Designing a minibinder against Tautonia arginyltransferase

The target is arginyltransferase from Tautonia, possibly just one domain of it: MKTTAHVIAPARPCSYLPGERARMEYQVVLRMEPAEYLDRLRAGWRRFGRTLFRPRCRSCAACRSIRIDPGRFLPDRSMRRVRDRNLGAVELSVGLAAGLPDREVLDLYDRYHRDQSLRLGWPAHEPGAPEEFREAFLDNPIPTQEWRYRVDGRLVGVGYVDDLPGATSAIYFFYDPGERSRSPGTWNILSLLSRAAEEGREHVYLGYYVAGCRSLSYKGRFGPSELLGEDGRWLPFRG

The starting design is a 68-residue minibinder: SKYEKEFKSLKKRLFSTSDMKEVKKVRKEIKKLKKKVRATGDEDLEDLLKEVQAILIMLYYVEGGMWN

A model of the two together, with the target as the first chain:
């Protein structure tokens, strides 16, 4: 692994649990092997762009890495309804996350973030630029997949997924707000789990679970799952 | 170099704010600096640019509450 920086950022207000203070450890990565990155995931690190990060909050321990064994995954009734609604109607293609984003991807990204800003109070969104999008999602230190979801040829969802030895890790997903009734976030996770099971993968990593934060606690619905404990052991979890 | 001092100043501003308007201001300044750094062809300066860009991306998405 070749890095250009390793820092513990100064404490700042937490965006996920109001009243808490976040302190994040960063490593900025120029190059790494997929196996080295998998070891970091197992140890509670995450990736966004060229940054490996983990929480180093002084008193809060709410950010817990969550992973699912796709071979043991059991969808509930609601998830089976989501599958019935999307299977056969939503086409998935998987390619390499590389180059520059096309107009279709940027337009979807902008619609999603504008909706999240207006509906959920995310920061005000300015239209994305191709190079800034590339730096966040397409210029990766390891092989990353771009998952594209279409209804009748129209792009309705895009996901970024790391491809690792015996595992996948979900990085980011955005969707057409006009298709919200299809539960596209749920369908993306169901699609990740189905494909990982077909490929015989041991785990799918879904980032951090945070009790009390709706944008991150929904991940606990996909079970059986495991959470990473403070002692470095993965423990069974029921969401 | 003068670019190294600029990078340090931009990093300090990013770490000292929780205001997304300030983060977006720094983003615009990084965009201008990127053009100048690329014109030099200096690999060490490109690595410093990658560091500041990675911090910006982390603050915008992950620490900014736009992470899913």
């Amino acid at each position: 692994m070749k890095t250009t920086a390793h820092v513990i950022a100064p404490a700042r207000p937490c965006s996920y649990l109001p009243g808490e203070r976040a302190r994040m450890e960063y490593q900025v990565v120029l190059r790494m092997e997929p196996a080295e990155y998998l070891d970091r995931l197992r140890a509670g690190w995450r990736r966004f762009g060229r940054t490996l990060f983990r929480p180093r909050c002084r008193s809060c321990a709410a950010c817990r890495s969550i992973r699912i064994d796709p071979g043991r995954f059991l969808p509930d009734r609601s998830m089976r309804r989501v599958r019935d609604r999307n299977l056969g109607a939503v086409e998935l293609s998987v390619g390499l996350a590389a180059g520059l984003p096309d107009r279709e991807v940027l337009d979807l990204y902008d619609r999603y973030h504008r909706d999240q800003s207006l509906r959920l109070g995310w920061p005000a969104h300015e239209p994305g630029a191709p190079e800034e999008f590339r730096e966040a999602f397409l210029d990766n230190p390891i092989p990353t997949q771009e998952w594209r979801y279409r209804v009748d040829g129209r792009l309705v969802g895009v996901g970024y997924v790391d491809d690792l030895p015996g595992a996948t890790s979900a990085i980011y997903f955005f969707y057409d707000p006009g298709e919200r009734s299809r539960s596209p976030g749920t369908w993306n996770i169901l699609s990740l789990l189905s494909r990982a099971a077909e490929e015989g993968r041991e785990h799918v990593y879904l980032g951090y679970y945070v009790a009390g934060c709706r944008s991150l606690s929904y991940k606990g619905r996909f079970g059986p799952s495991e959470l990473l404990g403070e002692d470095g052991r993965w423990l069974p979890f029921r969401g | 170099s003068k670019y190294e001092k600029e990078f340090k100043s931009l990093k300090k501003r990013l770490f000292s704010t929780s205001d997304m308007k300030e983060v977006k201001k720094v983003r615009k300044e990084i965009k201008k600096l990127k053009k100048k750094v690329r014109a030099t062809g200096d690999e060490d300066l490109e690595d410093l640019l990658k560091e500041v860009q990675a911090i910006l991306i982390m603050l915008y998405y992950v620490e900014g509450g736009m992470w899913n």

The binder's third helix lies on a largely hydrophobic target surface that includes Y26, V28, F48, F53 and A136. Its second helix faces the target's acidic E131, E132 and E135, and its tail reaches target Y112, Y172 and Y218. All structures and binding effects here are computed, not measured in a laboratory.

Design 1. Where D47→H, E51→A and A54→K are made, predicted affinity falls steeply. Binder position 54 leaves target V28 for a salt bridge with D139, while 47 and 51 give up their packing on target L30 and A5. A long, charged lysine may fit poorly where alanine sat. The starting design remains the running best.

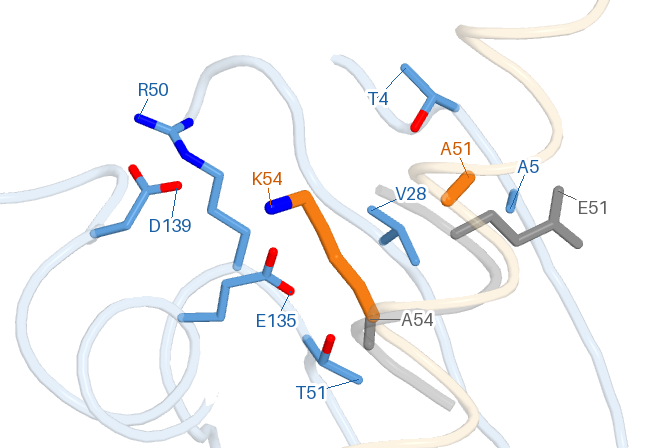
A54→K and E51→A near target A5, V28 and D139, with old side chains gray, new ones orange and target residues blue. Only one of the repeated predictions is pictured each time, with dashes for its possible hydrogen bonds; the text follows the consensus of the predictions, so the two can differ.

Design 2. Carrying D47→Y, M58→V and N68→Q, the binder is improved in predicted binding and becomes the running best. Binder V58 meets target Y26, T51 and F53, as methionine did, with a smaller, less flexible side chain. Binder Q68 keeps the hydrogen bond to target Y112 but trades Y172, F173 and Y218 for a backbone hydrogen bond with K219. Binder Y47 leaves target L30 and only grazes T4. No single replacement can claim the gain.

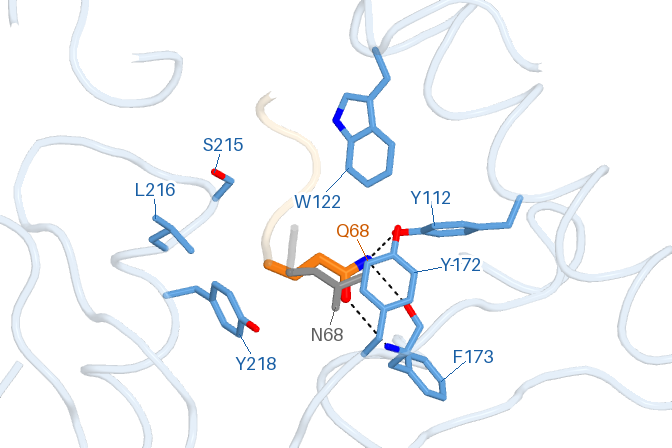
N68→Q among target Y112, Y172, F173 and Y218.

Design 3. For the E51→M and V58→I variant, the predicted result is a large loss relative to the running best. Binder M51 cannot keep glutamate's hydrogen bond to target T4. Binder I58 shifts from target Y26 toward F48 and A136, so branching combined with extra bulk may disturb the helix's seating. Neither is kept.

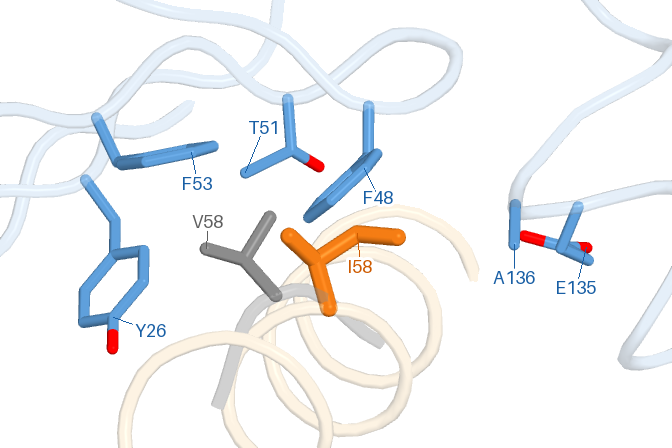
V58→I beside target Y26, F48, F53 and A136.

Design 4. K24→L and L56→G are evaluated together, and the predicted effect is favorable, giving a new running best. Binder L24 only brushes target A124, and position 56 has no lasting target contact before or after, so local contacts do not explain the gain. Elsewhere, binder F15 returns to target A9, P10 and Y26, which suggests a shift in pose.

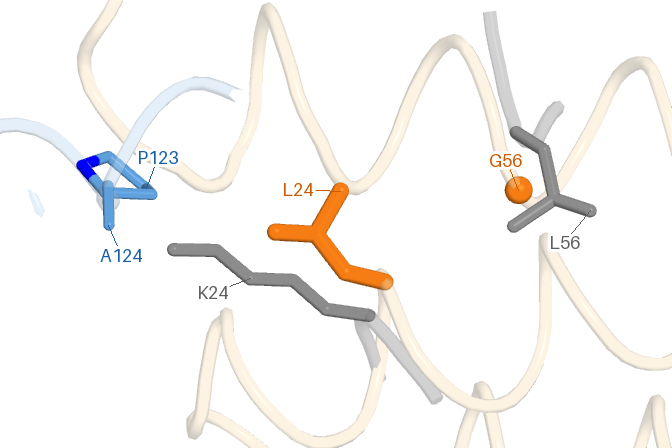
K24→L and L56→G with target P123 and A124, the old binder laid onto the new pose.

Design 5. V26→I, Y47→D and Q53→I render the binder about as potent as the running best in the prediction, and are not kept. Binder position 26 stays clear of the target, and both tyrosine and aspartate at 47 now rest on target L30. Binder I53 still lies against target E135 but loses the hydrogen bond, so that bond may be dispensable.

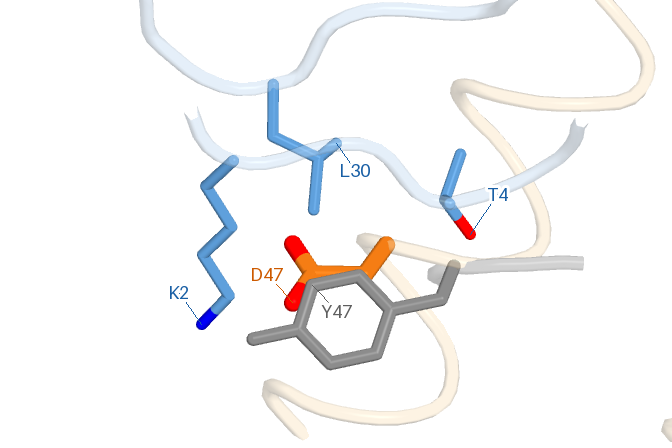
Y47→D near target T4 and L30.

Design 6. Where K31→T and L48→F are made, predicted affinity is roughly preserved, and the running best stands. Binder position 31 swaps a glancing contact with target E132 for one with E135. Position 48 stays off the interface with either side chain, consistent with the small effect.

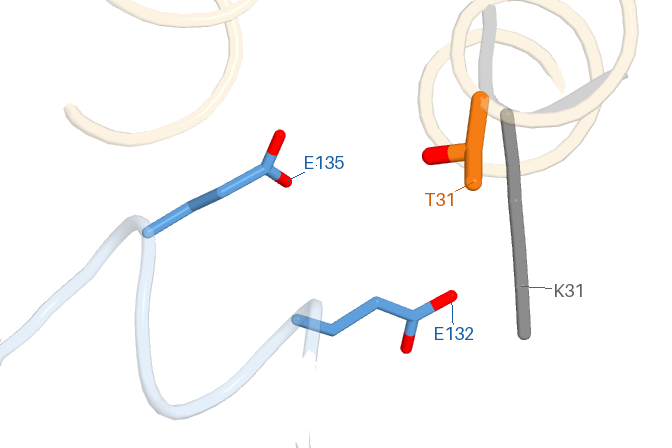
K31→T near target E132 and E135.

Design 7. Carrying K31→T and Y47→D, the binder is improved in predicted binding and becomes the running best. Binder T31 now sits against target E131 and E135 and hydrogen-bonds to E135, an apt role for a short hydroxyl side chain. Binder D47 stays on target L30, and binder K28 gains a salt bridge to target E132. Both replacements appeared earlier in neutral designs, so their value seems to depend on the accompanying changes.

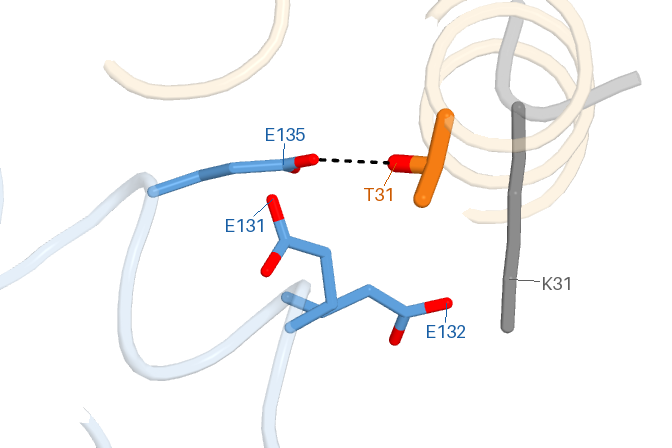
K31→T beside target E131, E132 and E135.

Design 8. For the F15→I and A54→G variant, the predicted result is a loss relative to the running best. Binder I15 keeps target P10 and adds a backbone hydrogen bond to R12, but loses A9. Binder G54 lacks the methyl group that touched target V28 and R50, and glycine may also loosen the helix. Both are dropped.

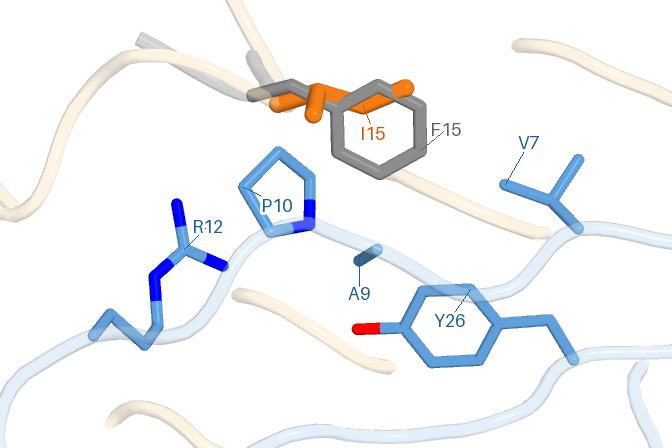
F15→I near target A9, P10 and R12.

Design 9. L14→Y and V58→N are evaluated together, and the predicted effect is strongly unfavorable, so neither is kept. Binder Y14 engages target R12, which leucine only skimmed. Binder N58 keeps target Y26 and T51 but loses F53. Placing a polar amide among aromatic rings plausibly costs more than the new contact returns.

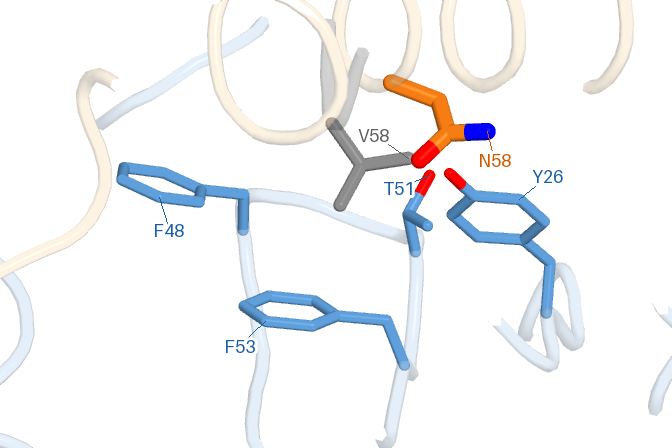
V58→N among target Y26, T51 and F53.

Design 10. D47→Q, G65→Q and M66→T render the binder less potent in the prediction and are set aside. Binder T66 gains a backbone hydrogen bond with target S215 but abandons W122 and P123, nonpolar rings well suited to methionine. Binder Q47 leaves target L30, and Q65 only grazes target W122. Losing glycine may also restrict the tail's shape.

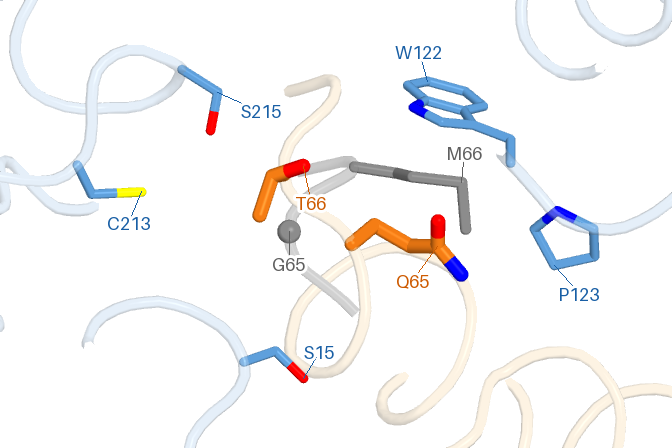
M66→T and G65→Q near target W122, P123 and S215, the old binder laid onto the new pose.

Design 11. Where M20→I and Q68→N are made, predicted affinity slips, and the running best is unchanged. Binder position 20 moves from target P123 to R12 and P13. Binder N68 recovers its original hydrogen bonds with target Y112 and F173 but loses S215 and K219. Added hydrogen bonds do not guarantee a better design, though either replacement could be responsible.

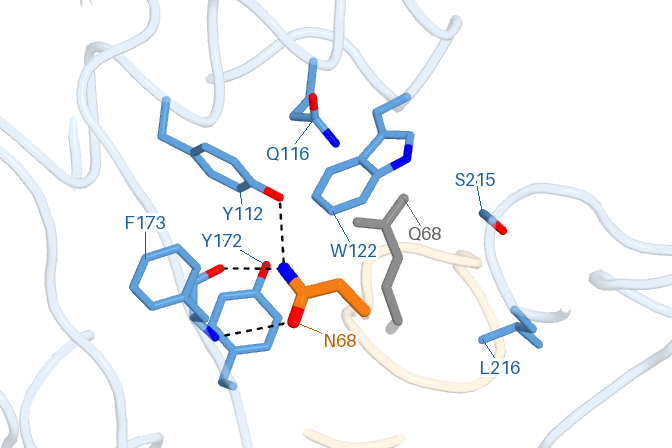
Q68→N among target Y112, Y172, F173 and S215.

Design 12. Carrying L24→T, L59→F and Y61→M, the binder is severely impaired in predicted binding, and all are discarded. Binder position 24 loses the contact leucine had by now formed with target E126, and 59 moves from target Y26 to R12. Binder M61 keeps target F48 and Y172 and reaches H113, but loses A136, F137 and the hydrogen bond to Y109. This pocket probably prefers tyrosine's ring and hydroxyl.

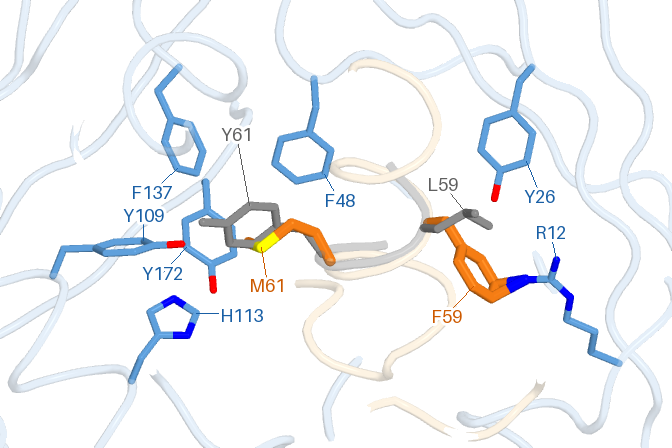
Y61→M and L59→F with target R12, Y26, Y109 and F137.

Design 13. For the I57→V and Y61→D variant, the predicted result is a large loss, leaving the running best in place. Binder V57 keeps isoleucine's partners, target F48, E135 and A136, whereas D61 retains only F48. A short, charged side chain in an aromatic pocket is the likelier cause, in line with design 12.

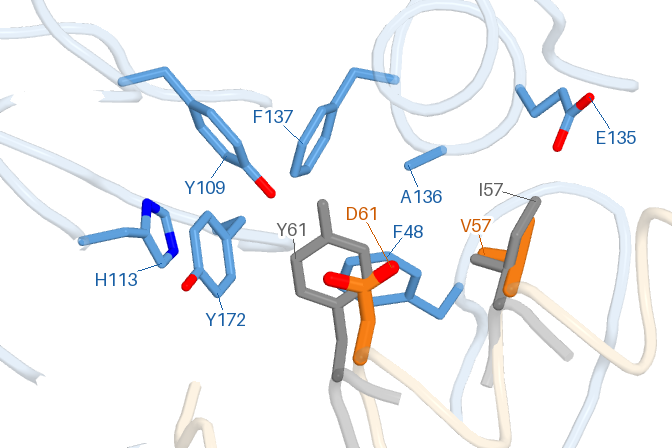
Y61→D and I57→V near target F48, Y109, A136 and Y172.

Design 14. E63→Q and Q68→M are evaluated together, and the predicted effect is unfavorable, so neither is adopted. Binder Q63 stays against target R12 and M24 but loses the hydrogen bond to Y26, along with a charge that may complement R12. Binder M68 gains target W122 but loses the backbone hydrogen bond with Y218.

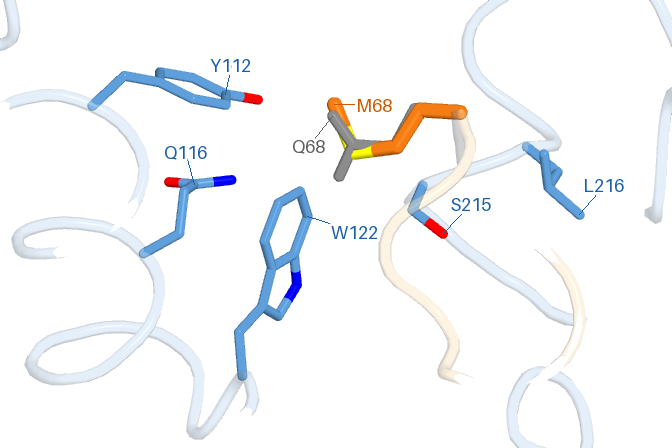
Q68→M near target W122 and S215.

Design 15. K34→Y, Q53→Y and Q68→T render the binder far less potent in the prediction and are not kept. Binder Y34 loses lysine's salt bridges to target E131 and E135. Binder Y53 moves its hydrogen bond from target E135 to the backbone of E131, while T68 keeps glutamine's contacts. Lost charge pairing is a plausible cause, though it is not isolated.

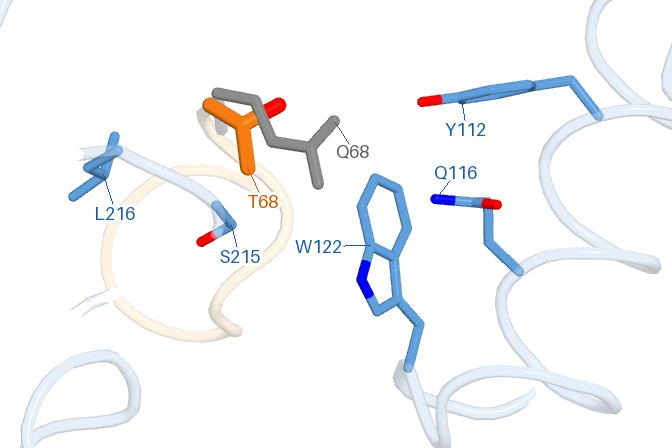
Q68→T near target Y112 and S215.

The best overall is design 7, predicted to bind far better than the start, with a confidently modelled interface. It carries K24→L, K31→T, L56→G, M58→V and N68→Q, with position 47 back at aspartate.

Its sequence is: SKYEKEFKSLKKRLFSTSDMKEVLKVRKEITKLKKKVRATGDEDLEDLLKEVQAIGIVLYYVEGGMWQ

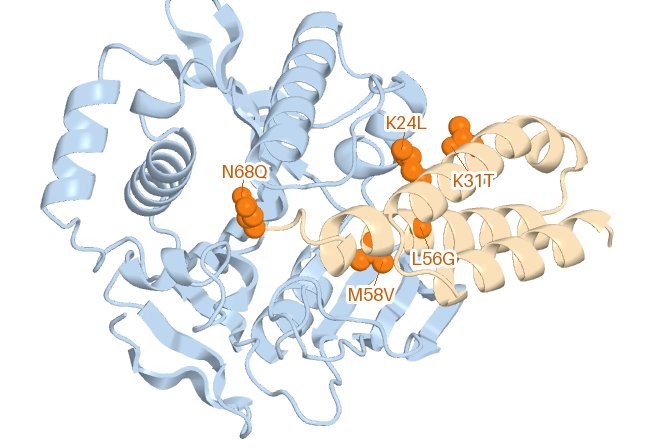
The final complex, target pale blue and binder pale orange, with side chains that differ from the start shown as orange spheres.

Replacements always came in groups, so preferences at single positions are inferences. The predictions favor a close-fitting core on the binder's third helix: small A54 against target V28, hydrophobic I57 on F48, compact V58 on Y26 and F53, and aromatic Y61 bonding to Y109. Facing the target's acidic patch, they favor positive binder K28 and K34 and a short, polar T31. Around the edges, they favor binder F15 on target A9 and P10, E63 bonding to Y26, M66 on W122 and P123, W67 on F48 and F53, and Q68 by S215 and K219.

The predictions disfavor designs with lysine or glycine at binder position 54, isoleucine or asparagine at 58, no ring at 61, or no positive charge at 34. New polar contacts seem not to repay the loss of well-fitted nonpolar packing.